# Nanobody swaps against an SCP2 domain-containing protein

Target, an SCP2 domain-containing protein from Chloroflexota (possibly one domain of it): MPVYQSAEQFYTVMKKVFEGVAQQPEHVDAFMHSNLVVRMNVTNPDAEILLDGRQPPLEVFFGPRPGRANIEIALSADLLHALWMGIESTRQAFFDGRIQTRGNLLKAMPLIEVFLAAERIYPSIARDHGLLDQS

Starting nanobody: EVQLVESGGGLVQPGGSLRLSCTTSTSISIFDRMGWYRQAPGKQRELVASITSDGSINYADSMKGRFTISRDNARNTVFLEMNNLTTEDTAVYYCNAYSLEGGILLKLYWGQGTQVTVSS

Structure prediction before any mutation:
């Protein structure tokens, strides 16, 4: 069973997650100085998130957005949930190809720190939005 | 360009009080959430208090009862009233502001910080 029932639900949760990530400056500072623009292409449901790490303030766009990204990543919403619940290893998923990546993966270390920051706060957000009980 | 400027820090004796102000260069009504964070030497920045545009308030557990966050839309200012200060409250205090423009663009802004030192 899919964790998320709609793109609307997915975006609602992601906005809370990235609000919380942005409030962890020690974990996002590297990204904001990385000169990376990262597009997350999510499936099941289909969704897009763009992270702009070219300069402060941190900017995160929710929804389809034209333009170029230095790094494009693709993963299912179910995998993203598993990563941020700590069920699957984020570092391994980036380096063993379970997250499909276009662009220079070695430059993706600041993005991994952002994902690890999300992992710290995601379980409580998921619980508050009823995502721990998918039947 | 959005700018956040903290003021009101300084040296205070244990048991004392301070009121911090964070003034924005724009109307604070455009922000969905504003808050105060602090960072002691060698520590990570931690939440002190936050307030949403609709008035919902969140305090870190260790700050409850001693600190009060409030906002004044007419003055574009968010306040942090700090009472019963101890040396453990010594830190740089940062204001931040969060906006979700049009429901699709998240921006988070930080001020430069104001030093609070609690010492006898």
């Amino acid at each position: 069973m899919p964790v998320y029932q709609s793109a609307e639900q997915f975006y609602t949760v992601m906005k809370k997650v990235f609000e919380g990530v942005a409030q962890q400056p020690e974990h996002v500072d590297a990204f904001m100085h990385s000169n990376l623009v990262v597009r997350m292409n999510v499936t099941n449901p289909d969704a897009e998130i763009l992270l702009d790490g070219r300069q402060p303030p941190l900017e995160v766009f929710f929804g389809p957005r034209p333009g170029r990204a230095n790094i494009e990543i693709a993963l299912s919403a179910d995998l993203l949930h598993a990563l941020w619940m700590g069920i699957e290893s984020t570092r391994q998923a980036f380096f063993d190809g379970r997250i499909q990546t276009r662009g220079n993966l070695l430059k993706a270390m600041p993005l991994i720190e952002v994902f690890l920051a999300a992992e710290r706060i995601y379980p409580s957000i998921a619980r508050d939005h009823g995502l721990l009980d998918q039947s | 360009e959005v700018q956040l400027v903290e003021s009101g820090g300084g040296l205070v004796q244990p048991g004392g009080s301070l009121r911090l102000s964070c003034t924005t260069s724009t109307s604070i009504s455009i922000f969905d959430r504003m808050g105060w964070y602090r960072q002691a030497p060698g520590k990570q920045r931690e939440l002190v208090a936050s307030i949403t545009s609709d008035g919902s308030i969140n305090y870190a557990d260790s700050m409850k009862g001693r600190f009060t966050i409030s906002r004044d839309n007419a003055r574009n200012t968010v306040f942090l009233e700090m009472n019963n200060l101890t040396t453990e409250d010594t830190a740089v205090y940062y204001c931040n502001a969060y906006s979700l423009e049009g429901g699709i663009l998240l921006k988070l802004y930080w001020g430069q910080g104001t030093q609070v030192t609690v010492s006898s």

Q: Where does the starting nanobody sit?

A: Mostly on one edge strand of the target, Leu58 to Phe62, and on the neighbouring helix residues Lys15, Phe18, Glu19, Ala22 and Gln23. The binder's CDR3 does most of the work: its backbone pairs with the target's Leu58, Val60 and Phe62, while its side chains cover the strand and helix. Arg33 in CDR1 forms a salt bridge with the target's Glu19, and framework residues Tyr37, Gln44, Arg45 and Trp110 rest near Gln23, Pro25 and Glu26. Binder residues are numbered sequentially, not by an antibody scheme.

Q: How is binding judged?

A: By computation alone: both the structures and the verdicts on binding come from modelled interfaces, not from measurements. Each variant is compared with the reference, the best design so far.

## p.Ile104Pro

Q: Ile104, in CDR3, pairs backbone to backbone with the target's Phe62. If the p.Ile104Pro variant were made, would it lose grip on the target?

A: Yes, its grip is predicted to loosen, and the starting design stays the reference. The model gives no reliable placement for Pro104. Proline lacks a backbone NH and stiffens the chain, which may disturb the pairing here.

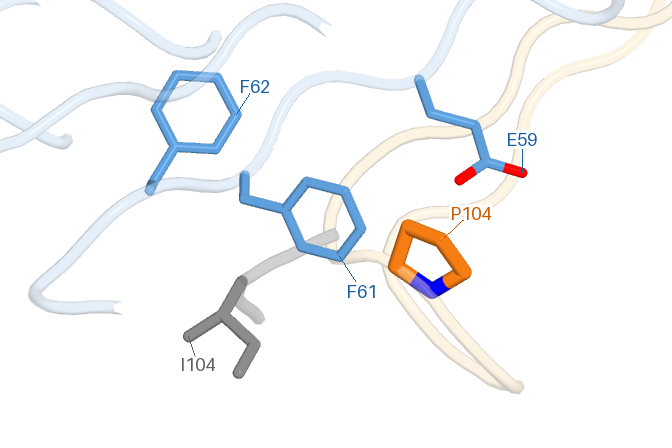
Close-up of p.Ile104Pro laid onto the earlier design's pose, with the old side chain gray, the new one orange and the target's Glu59, Phe61 and Phe62 blue. Throughout, dashed lines are the polar contacts of just the one model drawn; the text counts only contacts that most of the models share.

## p.Gly103Val

Q: Gly103, also in CDR3, uses its backbone to hydrogen-bond the target's Lys15. True or false: with p.Gly103Val, the binder no longer binds the target as well as the reference.

A: True; it is predicted to bind less well, so the reference is unchanged. The contacts of Val103 can't be read with confidence. One possible reason is that valine's greasy side chain offers nothing to the positive charge of Lys15.

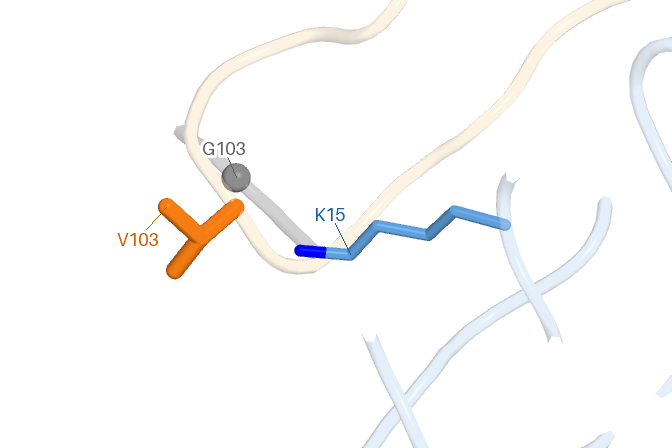
Close-up of p.Gly103Val beside the target's Lys15.

## p.Leu105Phe

Q: Leu105 in CDR3 lies against the target's Glu59 and Phe61. Would the p.Leu105Phe variant be a stronger or a weaker candidate for binding the target?

A: Weaker, by prediction, and the reference stays put. Where Phe105 would settle is uncertain. The larger aromatic ring may simply be too big for the space leucine fills.

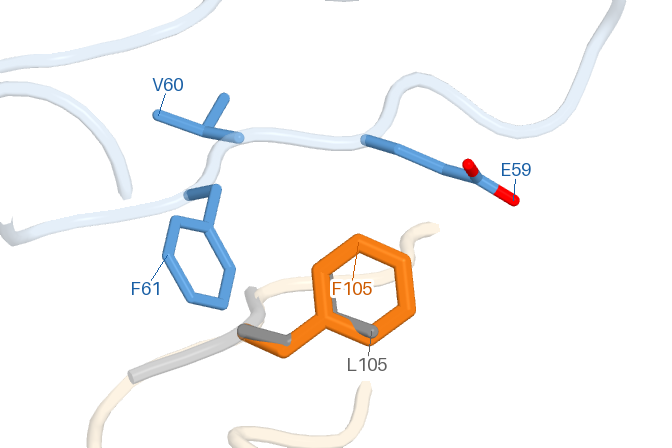
Close-up of p.Leu105Phe with the target's Glu59, Val60 and Phe61.

## p.Gly103Pro/p.Ile104Val

Q: Here two neighbours change together: Gly103, whose backbone bonds to the target's Lys15, and Ile104, whose backbone pairs with Phe62. What verdict would you give p.Gly103Pro/p.Ile104Val for binding the target?

A: Unfavourable; predicted binding goes down and the reference holds. Neither new residue has a dependable position in the model. Proline's rigidity at 103 is a plausible cause, but the pair doesn't show which swap does the harm.

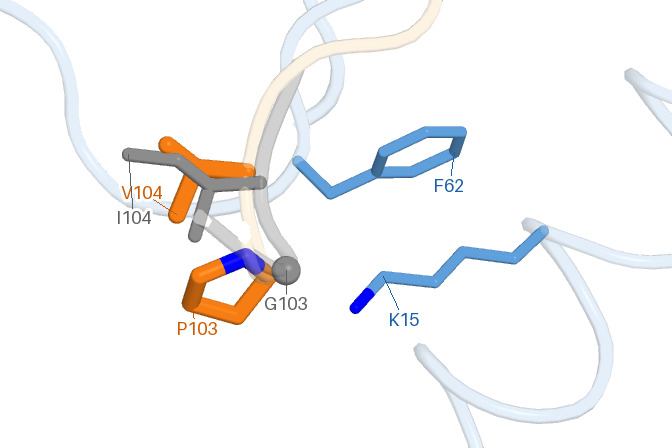
Close-up of p.Gly103Pro/p.Ile104Val with the target's Lys15 and Phe62.

## p.Arg33Tyr/p.Leu106Tyr

Q: Arg33 in CDR1 forms a salt bridge with the target's Glu19, though it also sits near the like-charged Lys16. Leu106 in CDR3 covers Phe18, Glu19 and Val60 and pairs with Val60 through its backbone. If the p.Arg33Tyr/p.Leu106Tyr variant were made, would its grip change?

A: Yes, it is expected to weaken, so the reference is kept. The model is unsure of both tyrosines. Losing the charge pair with Glu19 may contribute, but the two swaps can't be separated.

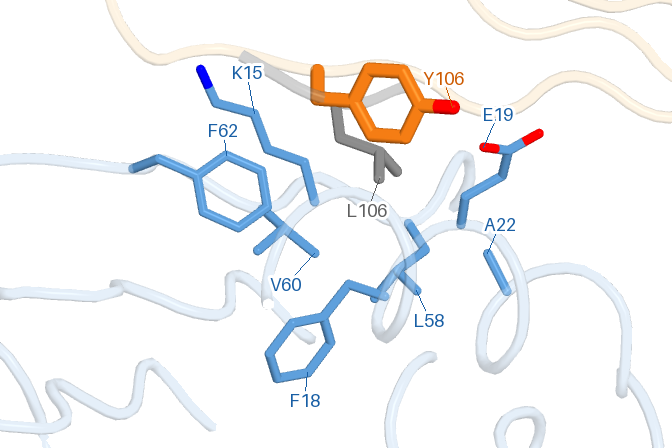
Close-up of p.Leu106Tyr laid onto the earlier design's pose, with the target's Lys15, Phe18, Glu19, Ala22, Leu58, Val60 and Phe62.

## p.Leu100Asp/p.Tyr109Phe

Q: Leu100 and Tyr109 are both in CDR3; the first rests on the target's Lys15 and Phe62, the second on Pro57. True or false: with p.Leu100Asp/p.Tyr109Phe, the binder no longer binds as well as the reference.

A: True; the prediction is weaker binding, and the reference doesn't move. No trustworthy contacts emerge for either new residue. Aspartate is a poor match for the greasy ring of Phe62, which may matter, though Phe109 could share the blame.

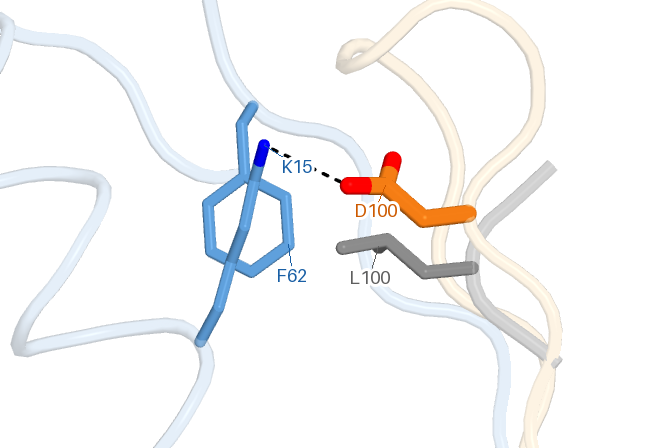
Close-up of p.Leu100Asp with the target's Lys15 and Phe62.

## p.Tyr98Thr/p.Leu105Val

Q: Tyr98 in CDR3 lies on the target's Glu19, and Leu105 lies on Glu59 and Phe61. Would the p.Tyr98Thr/p.Leu105Val variant be a stronger or a weaker candidate?

A: Neither; it is predicted to be about equivalent, and the reference is retained. Thr98 has only slight contact with Glu19, Ala22 and Gln23, while Val105 still covers Phe61 but no longer Glu59. Keeping a greasy side chain against Phe61 may help offset what is lost.

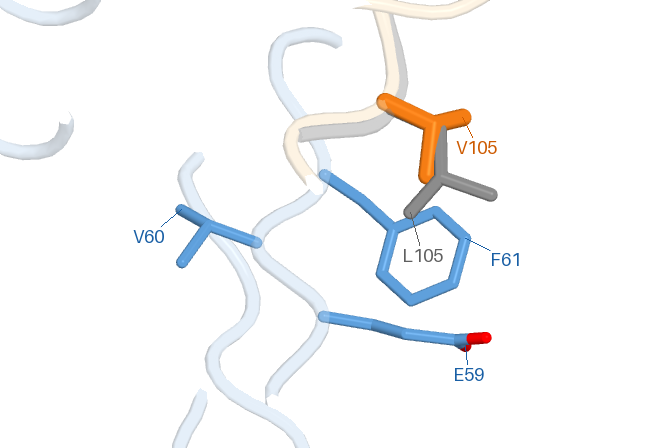
Close-up of p.Leu105Val with the target's Glu59, Val60 and Phe61.

## p.Leu100Tyr/p.Gly103Asp

Q: In the reference, Leu100 rests on the target's Lys15 and Phe62, and the backbone of Gly103 bonds to Lys15. What verdict would you give p.Leu100Tyr/p.Gly103Asp for binding the target?

A: Favourable; predicted binding goes up, and this variant becomes the reference. Tyr100 now hydrogen-bonds to Glu19 and lies against it, and Asp103 keeps the backbone bond to Lys15. Arg33 loses its salt bridge with Glu19. Tyrosine's polar hydroxyl group suits Glu19 in a way leucine can't, but the gain belongs to the pair.

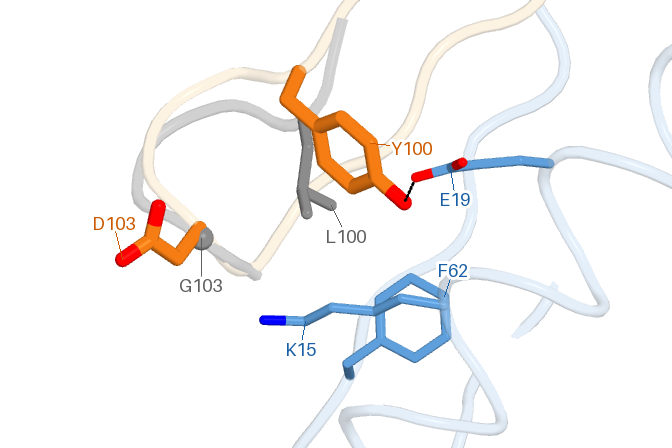
Close-up of p.Leu100Tyr/p.Gly103Asp with the target's Lys15, Glu19 and Phe62.

## p.Ile104Arg

Q: Ile104 still meets the target's Phe62 through its backbone. If the p.Ile104Arg variant were made, would it lose grip on the target?

A: No, its grip is predicted to tighten, and Arg104 joins the reference. The backbone pairing with Phe62 remains, and the side chain now lies across Phe61 and Phe62. Arginine's longer side chain probably lets it cover more of the strand.

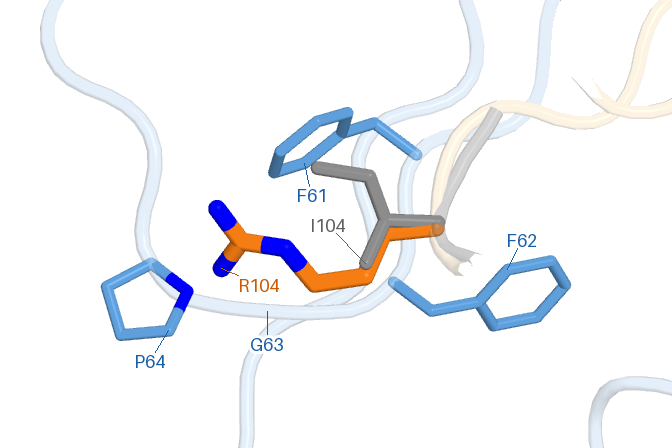
Close-up of p.Ile104Arg with the target's Phe61, Phe62, Gly63 and Pro64.

## p.Leu106Trp

Q: Leu106 now touches the target's Phe18, Val60 and Phe62, with its backbone paired to Val60. True or false: with p.Leu106Trp, the binder no longer binds as well as the reference.

A: False; it is predicted to bind better, and it becomes the new reference. Trp106 covers Phe18, Ala22 and Val60 and keeps the backbone pairing. Arg104's side chain gains a hydrogen bond to the backbone of Phe62, while Tyr100 no longer lies against Glu19. A large aromatic side chain seems well matched to this greasy patch.

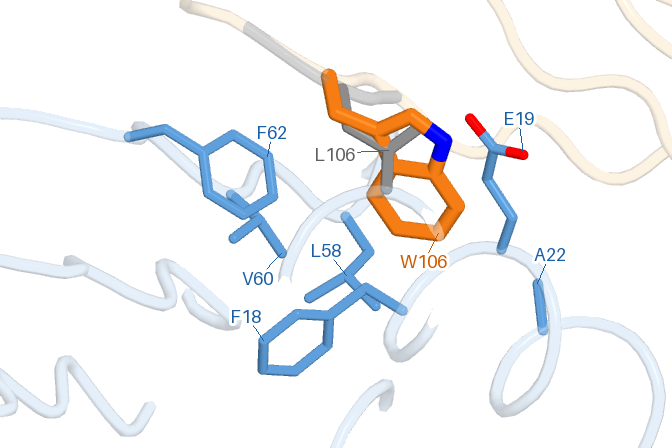
Close-up of p.Leu106Trp with the target's Phe18, Glu19, Ala22, Leu58, Val60 and Phe62.

## p.Asp32Asn/p.Arg33Thr

Q: In CDR1, Asp32 sits close to the target's Glu19, a like charge, and Arg33 lies on Gln23. Would the p.Asp32Asn/p.Arg33Thr variant be a stronger or a weaker candidate?

A: Weaker, it is predicted, so the reference stands. Neither new residue holds a steady contact with the target, and the binder's Trp110 loses its contact with Met32. Threonine is probably too short to replace arginine's cover of Gln23.

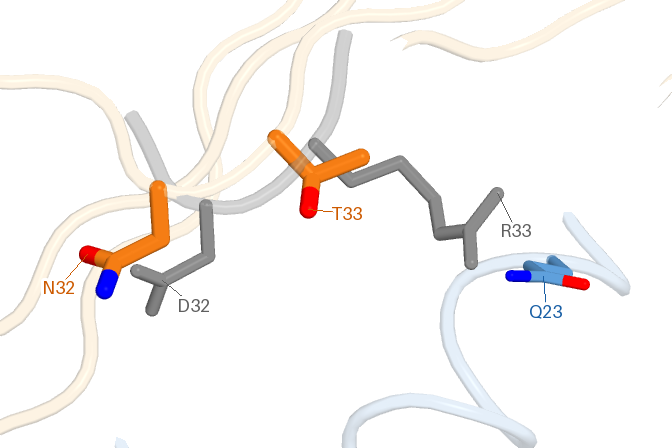
Close-up of p.Asp32Asn/p.Arg33Thr with the target's Gln23.

## p.Tyr98Phe/p.Tyr100Leu

Q: Tyr98 lies on the target's Glu19; Tyr100 hydrogen-bonds to Glu19 and rests on Lys15 and Phe62. What verdict would you give p.Tyr98Phe/p.Tyr100Leu?

A: Strongly unfavourable; predicted binding drops a long way, and the reference is untouched. The model can't place either new side chain reliably. Both swaps remove a hydroxyl group near the charged Glu19, a likely but unproven cause.

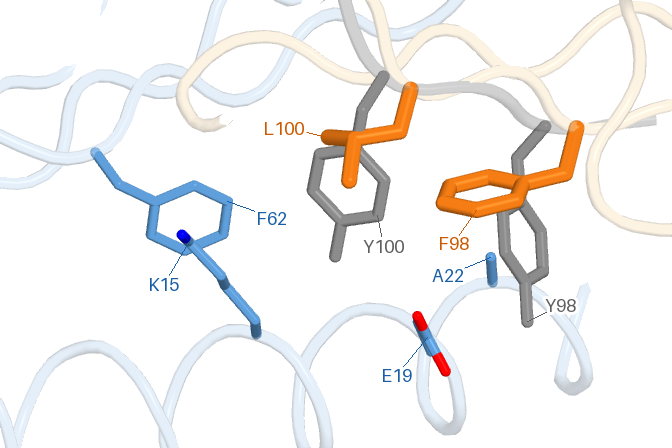
Close-up of p.Tyr98Phe/p.Tyr100Leu with the target's Lys15, Glu19, Ala22 and Phe62.

## p.Arg33Thr

Q: This swap changes Arg33 alone, the CDR1 residue lying on the target's Gln23. If the p.Arg33Thr variant were made, would it lose grip?

A: Yes, its grip is expected to loosen, and the reference remains. Thr33 makes no lasting contact, and Trp110 again loses Met32. With Asp32 left in place, the shorter side chain at 33 looks sufficient to cause a loss.

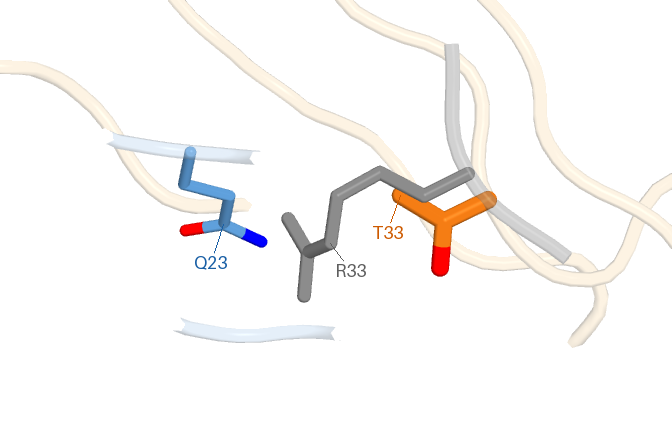
Close-up of p.Arg33Thr with the target's Gln23.

## p.Ser50Ala/p.Leu108Ile

Q: Ser50 in CDR2 has only a slight contact with the target's Gln23. Leu108 in CDR3 covers Ala22 and Leu58 and pairs with Leu58 through its backbone. True or false: with p.Ser50Ala/p.Leu108Ile, the binder no longer binds as well as the reference.

A: True; it is predicted to bind far less well, so nothing is carried forward. The new contacts are too uncertain to read. They don't explain so large a drop from two modest swaps, nor show which one matters.

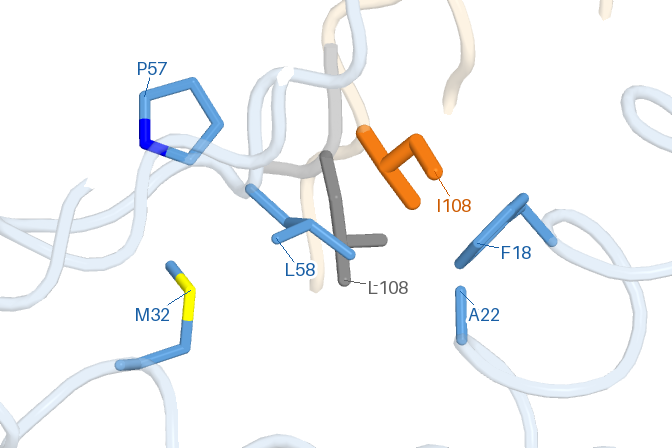
Close-up of p.Leu108Ile with the target's Phe18, Ala22, Met32, Pro57 and Leu58.

## p.Tyr100Leu

Q: Tyr100 alone reverts to leucine here, giving up a residue that touches the target's Lys15 and Phe62 and hydrogen-bonds to Glu19. Would the p.Tyr100Leu variant be a stronger or a weaker candidate?

A: Weaker, by prediction; the reference keeps Tyr100. Leu100 rests only on Lys15. Asp103 gains a salt bridge with Lys15 and Trp106 reaches Phe62, yet these don't make up the difference. The missing hydrogen bond to Glu19 is the likeliest reason.

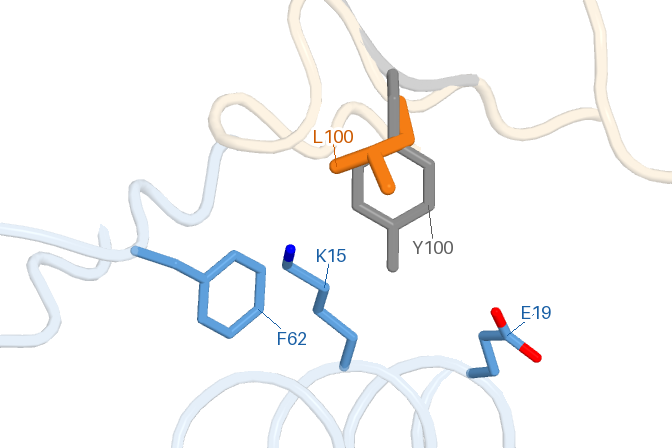
Close-up of p.Tyr100Leu with the target's Lys15, Glu19 and Phe62.

## p.Asp32Asn/p.Arg33Tyr

Q: Asp32 sits near the like-charged Glu19 of the target, and Arg33 lies on Gln23. What verdict would you give p.Asp32Asn/p.Arg33Tyr?

A: Favourable; predicted binding rises, and both swaps enter the reference. Asn32 has no steady contact, while Tyr33 still covers Gln23. Removing a negative charge near Glu19 may help, but the pair doesn't isolate either swap.

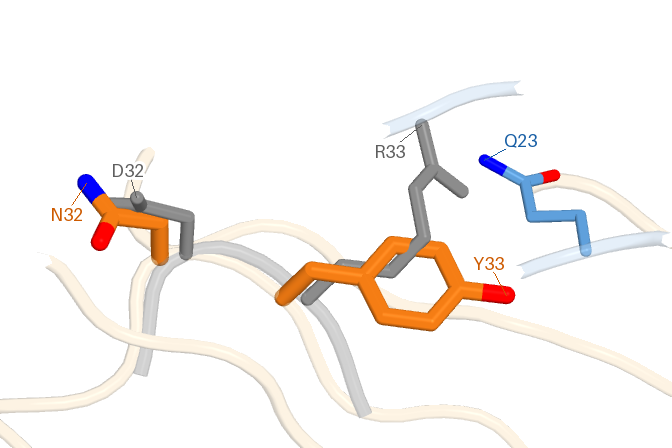
Close-up of p.Asp32Asn/p.Arg33Tyr with the target's Gln23.

## p.Leu105Phe on the newer reference

Q: Leu105 still lies on the target's Glu59 and Phe61, now among changed neighbours. If the p.Leu105Phe variant were made, would its grip hold?

A: No, it is predicted to loosen greatly, and the reference keeps Leu105. Phe105 again has no dependable position. As before, the ring's extra size is the simplest explanation.

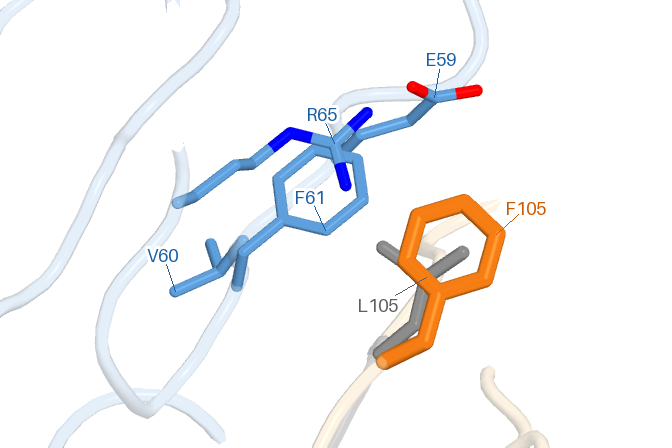
Close-up of p.Leu105Phe with the target's Glu59, Val60, Phe61 and Arg65.

## The final design

Q: Which design ends up as the best?

A: The one carrying Asn32, Tyr33, Tyr100, Asp103, Arg104 and Trp106, predicted to bind far better than the starting nanobody.

Final nanobody: EVQLVESGGGLVQPGGSLRLSCTTSTSISIFNYMGWYRQAPGKQRELVASITSDGSINYADSMKGRFTISRDNARNTVFLEMNNLTTEDTAVYYCNAYSYEGDRLWKLYWGQGTQVTVSS

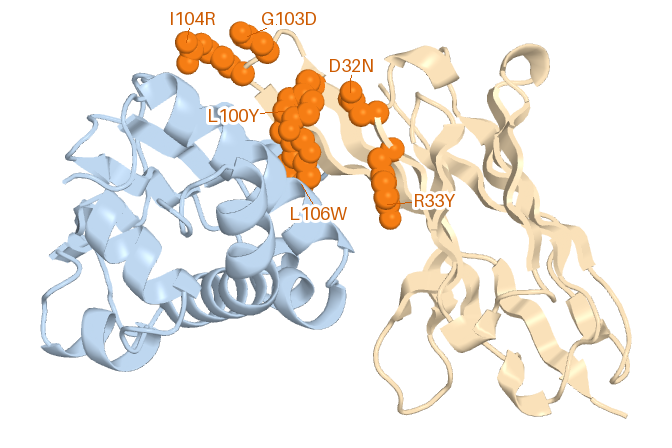
The whole final complex, with the target pale blue, the binder pale orange and the side chains that differ from the start shown as orange spheres.

## What this target wants from a binder

Q: Which positions carry the interface, and what does each need?

A: The predictions favor a CDR3 that pairs with the target's edge strand through its backbone and covers the nearby helix with its side chains. At 106, a large aromatic, tryptophan, is favored over leucine against Phe18, Ala22 and Val60. At 100, tyrosine is favored over leucine, probably for its hydrogen bond to Glu19. At 104, a long arginine is favored over isoleucine along Phe61 and Phe62. Position 33 needs a side chain that covers Gln23: threonine falls short, while tyrosine does well alongside Asn32.

Q: What is best avoided?

A: The predictions disfavor proline at 104, and valine at 103, where aspartate is accepted alongside Tyr100. Proline at 103 also appears in a weaker pair. Phenylalanine at 105 fares badly in both settings, so leucine is the safer choice; valine is tolerated there alongside Thr98. Leu108 is best left alone, though the evidence against isoleucine comes from a pair. Tyr98 is less clear: threonine is tolerated in one pair, while phenylalanine appears in a much weaker one.